The starting design is a 116-residue nanobody directed at a bacterial protein, the Protein NO VEIN C-terminal domain-containing protein.

Starting nanobody: QLQLVESGGGLVQAGGSLRLSCTASGSAINMGWFRQGPGKEREFVAVIDVEDGTTYYVDSVKGRFTISRDNAKNTLYLQMNSLKSEDTAVYYCAAETIPEYGPRYWGKGTRVTVSS

Target, possibly a single domain of the full protein: MRPDGGYVIEIKGVADNGATDAAYYNPRSIHVAKAQASREGSTIKLYIELRDVNYPGSHYVLSYDPKTDQLNGTYYQAVAKETYEIFFERMK

All structures and binding effects described here are computed, not measured. Numbering is sequential along each chain and follows no antibody scheme.

The nanobody's CDR3 loop places E100 among target Y7, Y24, N26, Y55 and Y75, while binder E96 meets target Y7 and binder Y101 rests on target Y84. Binder V47, D49 and T54 gather around target P27. Further along the interface, binder F34, F44, Y56 and D59 reach residues near the two ends of the target chain. Each trial modifies the best design so far, the incumbent, and is compared with it.

## Trial 1: V47I

Binder V47 lies against target P27, and V47I enlarges it by one carbon. Predicted affinity is essentially unchanged, so the starting design remains the incumbent. Isoleucine touches the same proline, which suggests that the extra carbon fits but adds little.

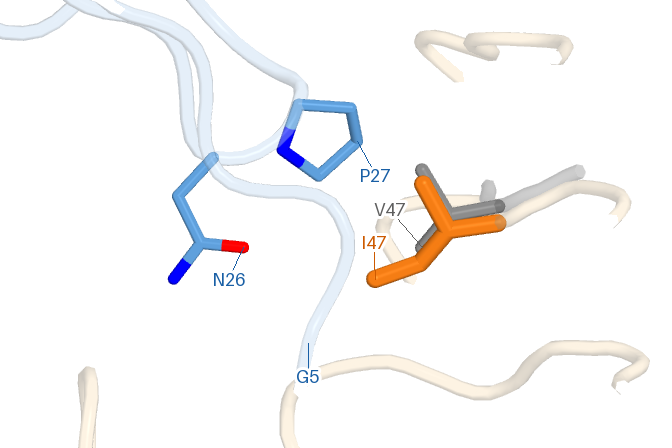
V47I beside target G5, N26 and P27, with the old side chain in gray, the new one in orange and target residues in blue. Each close-up shows one of several predicted models, with close polar atoms joined by dashes; a bond that most other predictions lack is treated as absent in the text.

## Trial 2: Y101R

Y101R substitutes arginine for the binder tyrosine that rests on target Y84. Predicted affinity increases greatly, and this variant becomes the incumbent. Arginine stays against target Y84, adds a hydrogen bond to it, and forms a salt bridge with target E82. Its long stem and positive tip probably suit a site where an aromatic ring adjoins an acid.

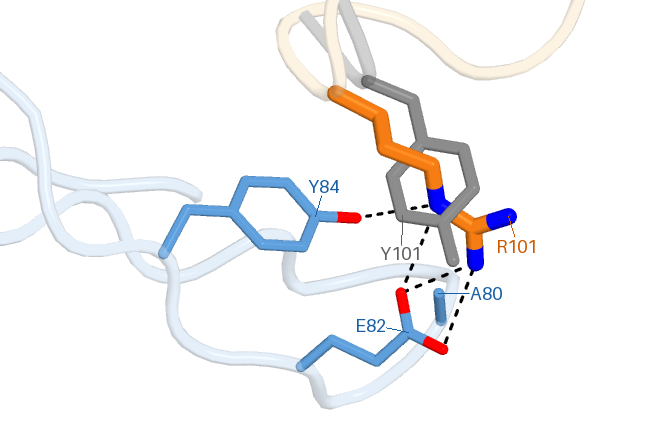
Y101R with target A80, E82 and Y84.

## Trial 3: E100L

Binder E100 sits in the target's tyrosine cluster, hydrogen bonding to Y24, N26 and Y55 there. The replacement E100L is computed to be highly unfavorable. Leucine keeps the same neighbors and a bond from its backbone to target R2, but its side chain cannot accept hydrogen bonds. Although aromatic, the site appears to need a polar partner for its hydroxyl and amide groups.

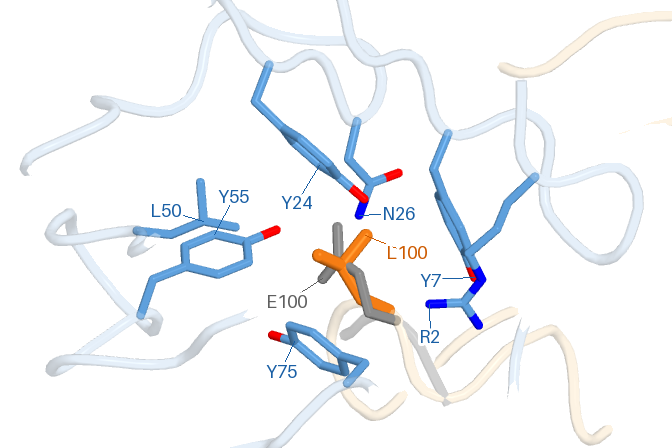
E100L among target R2, Y7, Y24, N26, Y55 and Y75.

## Trial 4: Y56L/E100V

Y56L/E100V alters binder Y56, which touches target M1, V8 and M91, along with the glutamate in the tyrosine cluster. The variant is predicted to bind far worse. Leucine only grazes target G6, V8 and P27, while valine loses the cluster and instead bonds through its backbone to target Q77. Several other contacts shift as well. Given trial 3, the missing glutamate could account for the decline, leaving the effect of Y56L unresolved.

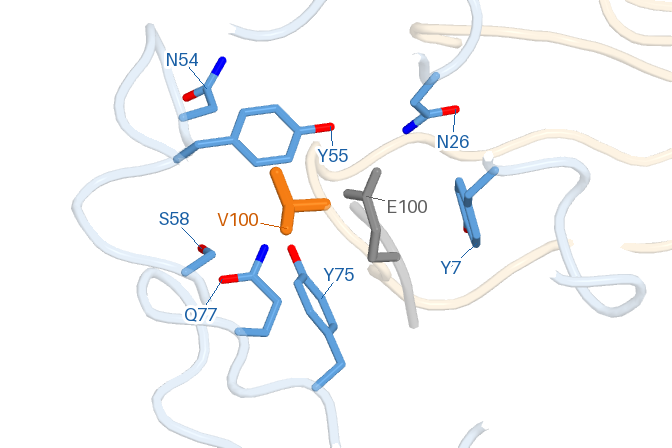
E100V with target Y7, N26, Y55, Y75 and Q77.

## Trial 5: N30P/Y56W

Binder N30 hydrogen bonds to target N26, and binder Y56 lies on target M1, V8 and M91. N30P/Y56W is expected to reduce affinity sharply. The nanobody can no longer be placed reliably, so no new contacts can be assigned. Proline removes a polar side chain and constrains the backbone, and tryptophan may be too bulky, but neither replacement is tested alone.

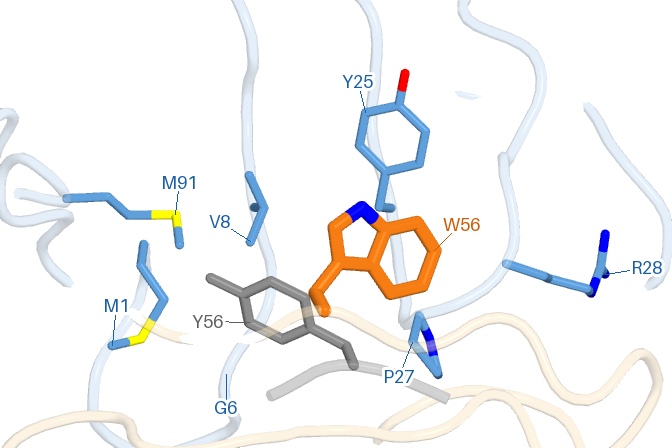
Y56W near target M1, V8, Y25, P27 and M91.

## Trial 6: D49Q/E96V

D49Q/E96V removes two binder acids: D49, next to target P27, and E96, which lies against target Y7 and hydrogen bonds to it. Predicted affinity decreases steeply, and the binding geometry is again uncertain. Valine cannot reproduce the glutamate's hydrogen bond, a plausible cause, although the glutamine may also contribute.

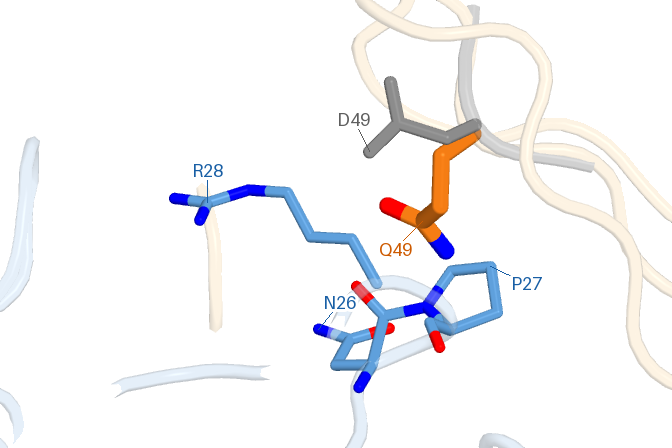
D49Q, overlaid on the incumbent's pose, with target N26, P27 and R28.

## Trial 7: I29F/D49S

Binder I29 has no persistent contact with the target, whereas binder D49 touches target P27. I29F/D49S is predicted to stabilize the complex, and both replacements join Y101R in the incumbent. Serine keeps the proline contact, and phenylalanine brushes target N26, N54 and Y55. Elsewhere, binder Y56 gains target G6 and binder P99 leaves target Y55. The added ring or the removal of a charge beside proline might help, but these modest contact changes offer no clear explanation.

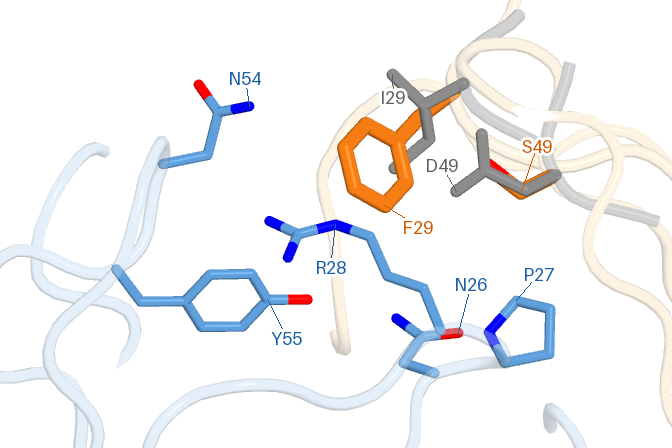
I29F/D49S with target N26, P27, R28, N54 and Y55.

## Trial 8: T55V

Binder T55 only skims target P27, and T55V exchanges its hydroxyl for a methyl group. The replacement is computed to be roughly neutral and is not retained. Valine makes the same marginal contact, so polarity here probably matters little.

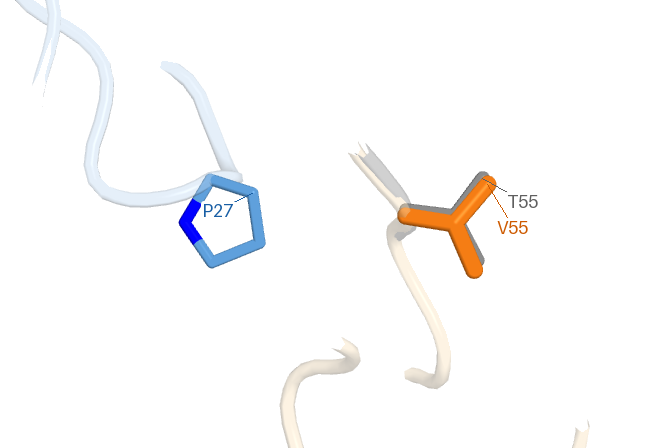
T55V next to target P27.

## Trial 9: E100G/R101K

E100G/R101K removes the binder side chain in the tyrosine cluster and exchanges the arginine facing target E82 and Y84 for lysine. The pair is predicted to destabilize the complex severely. Glycine retains only the backbone bond to target R2. Lysine preserves the salt bridge and still touches target Y84, but no longer hydrogen bonds to it. Contacts gained elsewhere with target N26 and Y55 do not compensate. The vacated cluster is the likelier cause, though the two effects cannot be separated.

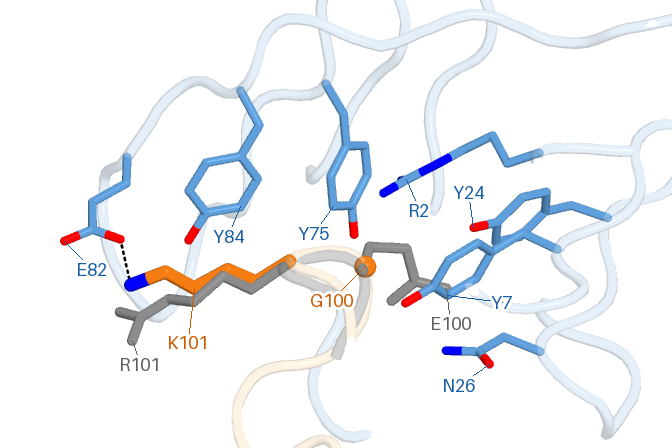
E100G/R101K with target R2, Y7, Y24, N26, Y75, E82 and Y84.

## Trial 10: E51D/I98Y

In the incumbent, binder E51 forms a salt bridge with target R28, and binder I98 leans on target Q77. With E51D/I98Y, predicted affinity decreases greatly. The shorter aspartate loses the salt bridge, while tyrosine contacts target V79 in place of Q77. Insufficient reach at one position, excess bulk at the other, or both could be responsible.

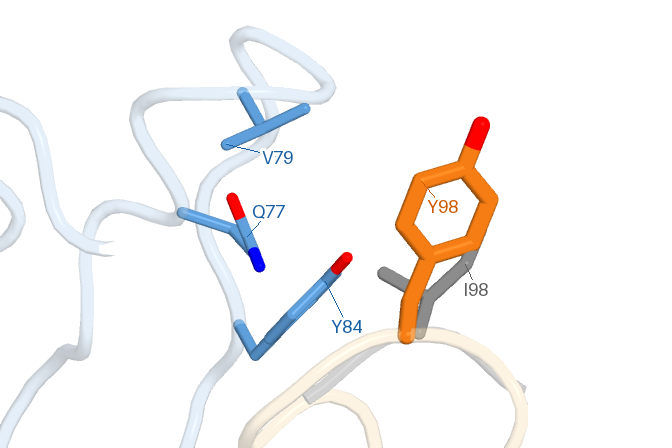
I98Y with target Q77, V79 and Y84.

## Trial 11: T54S

T54S trims a methyl group from a binder residue touching target P27 and R28. The variant is predicted to bind about equally well, and the incumbent stands. Serine gives up the proline but stays against target R28 and hydrogen bonds to its backbone, so loss and gain may cancel.

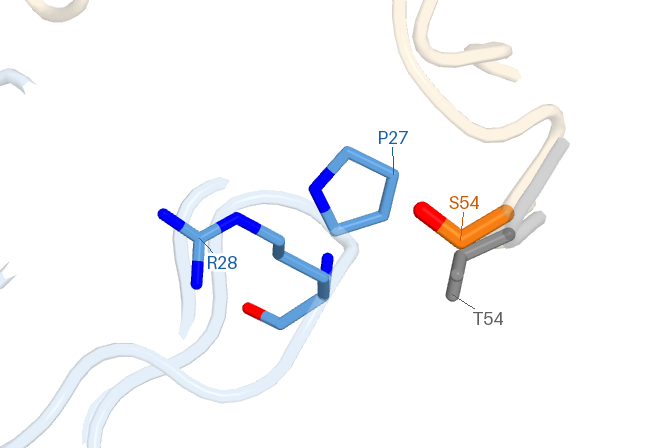
T54S beside target P27 and R28.

## Trial 12: E100D/R101Y

E100D/R101Y shortens the binder acid in the tyrosine cluster and restores tyrosine opposite target E82 and Y84. This combination is expected to reduce affinity. Aspartate maintains the glutamate's contacts, including its hydrogen bonds. Tyrosine touches target Q77 and Y84 and hydrogen bonds to E82 and Y84, but cannot form a salt bridge. In light of trial 2, losing arginine is a likely cost, while keeping an acid may explain why the decline is milder than in other trials at binder position 100.

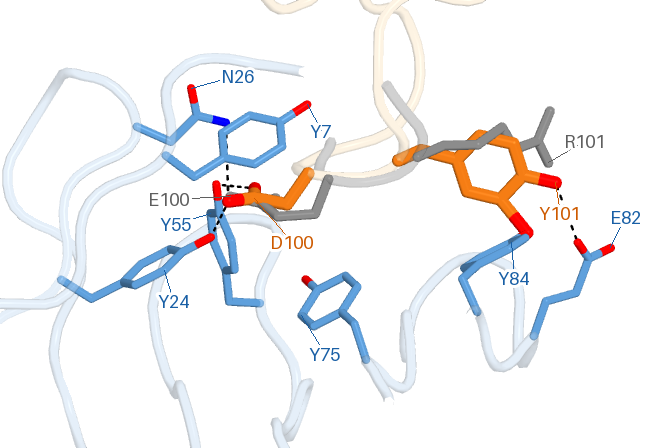
E100D/R101Y with target Y7, Y24, N26, Y55, Y75, E82 and Y84.

## Trial 13: S49D/R101Y

S49D/R101Y returns two binder residues to their starting identities: S49, on target P27, and R101, paired with target E82 and Y84. The result is computed to be strongly unfavorable. Tyrosine still rests on target Y84 but lacks arginine's polar bonds, which probably explains much of the loss. Aspartate keeps the proline contact and gains a salt bridge with target R28, yet this new ion pair does not rescue the variant.

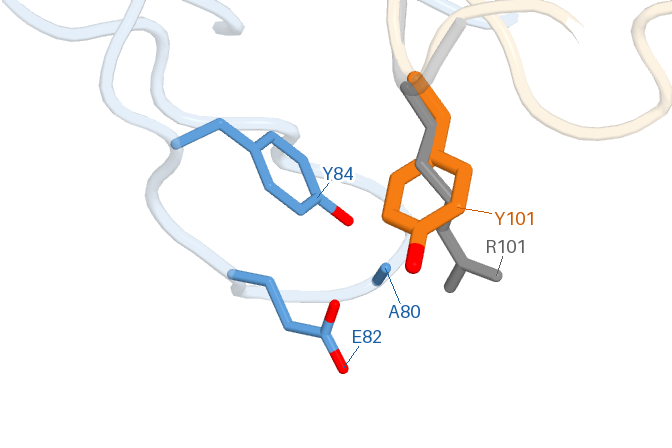
R101Y with target A80, E82 and Y84.

## Trial 14: E96T

E96T places a short, branched side chain where binder E96 touches and hydrogen bonds to target Y7. The variant is predicted to bind much worse. Threonine makes no lasting target contact, apparently because its hydroxyl cannot reach as far as the carboxylate. This single replacement also supports the idea that E96V contributes to the loss in trial 6.

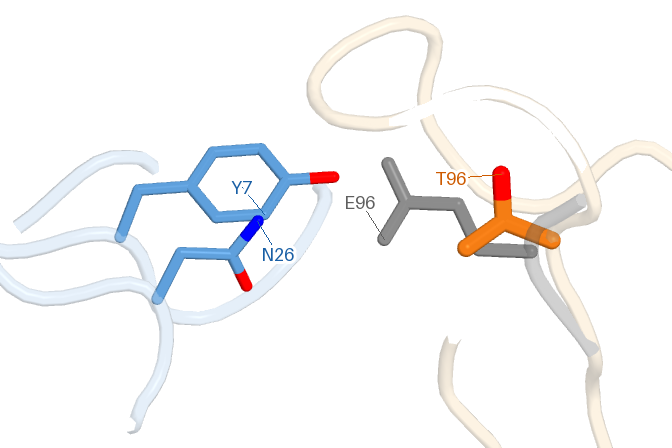
E96T near target Y7 and N26.

## Trial 15: E100I

E100I puts a branched hydrocarbon in place of the binder carboxylate bonded to target Y24, N26 and Y55. A large decrease in predicted affinity follows, and no dependable arrangement of the complex emerges. Contacts therefore cannot explain the result, but it agrees with the leucine variant in suggesting that nonpolar bulk is no substitute for those hydrogen bonds.

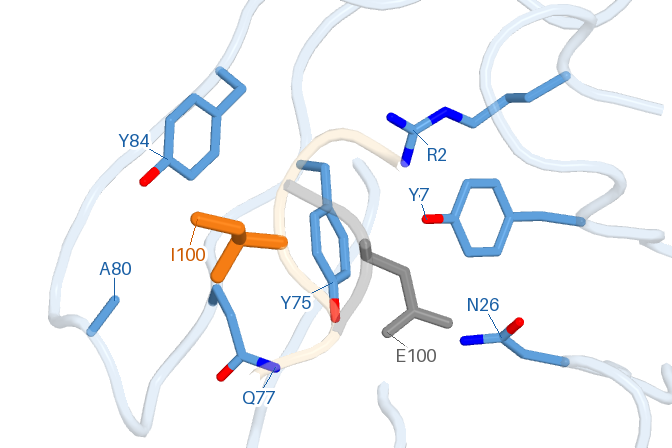
E100I with target R2, Y7, N26, Y75 and Q77.

## Trial 16: S49N/Y56I

Binder S49 touches target P27, and binder Y56 now lies against target G6, V8 and M91. S49N/Y56I is expected to enhance affinity, and the variant becomes the incumbent. Asparagine remains on the proline, while isoleucine settles against target V8, Y25 and P27. Binder T54 and D59 gain hydrogen bonds to the backbones of target R28 and K92, respectively, and binder V47 leaves the proline. Isoleucine may fit this nonpolar patch better than tyrosine, or than the leucine that only grazes the area in trial 4, but the credit belongs to the pair.

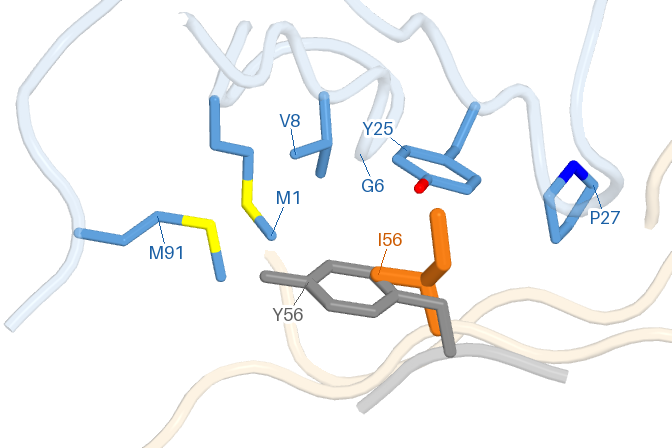
Y56I among target G6, V8, Y25, P27 and M91.

## The final design and the target's preferences

The best design of the series carries I29F/D49N/Y56I/Y101R relative to the start. It is predicted to bind far better than the starting nanobody, and its interface is modelled with confidence.

Final nanobody: QLQLVESGGGLVQAGGSLRLSCTASGSAFNMGWFRQGPGKEREFVAVINVEDGTTIYVDSVKGRFTISRDNAKNTLYLQMNSLKSEDTAVYYCAAETIPERGPRYWGKGTRVTVSS

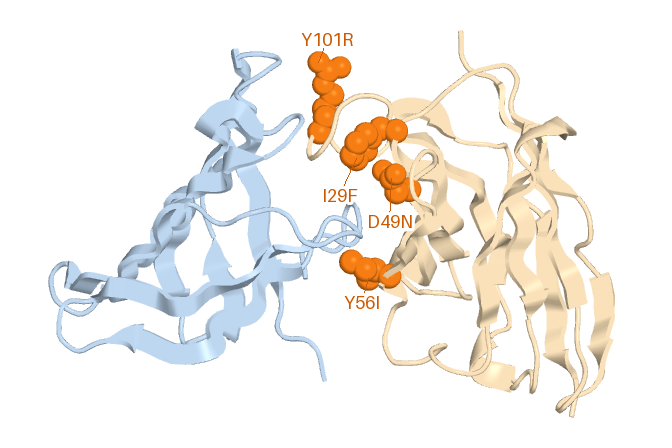
The final complex, with the target in pale blue, the binder in pale orange and the side chains that differ from the start as orange spheres.

The predictions favor an interface built on three charged binder residues in CDR3. Position 100 calls for an acid that hydrogen bonds to target Y24, N26 and Y55; glutamate is the best supported, since aspartate keeps the contacts but is never tested alone. Position 96 favors glutamate, which reaches target Y7. Position 101 favors arginine, which engages both target E82 and Y84.

Around target P27, the predictions favor a small, neutral polar residue at binder position 49 and isoleucine at 56. These preferences, like that for phenylalanine at binder position 29, rest on paired replacements. Conservative changes at binder positions 47, 54 and 55 make little computed difference.

The clearest things to avoid are a nonpolar side chain at binder position 100, a short branched one at 96, and tyrosine in place of arginine at 101. With less certainty, the predictions also favor preserving binder N30, E51 and I98, and keeping tryptophan out of position 56.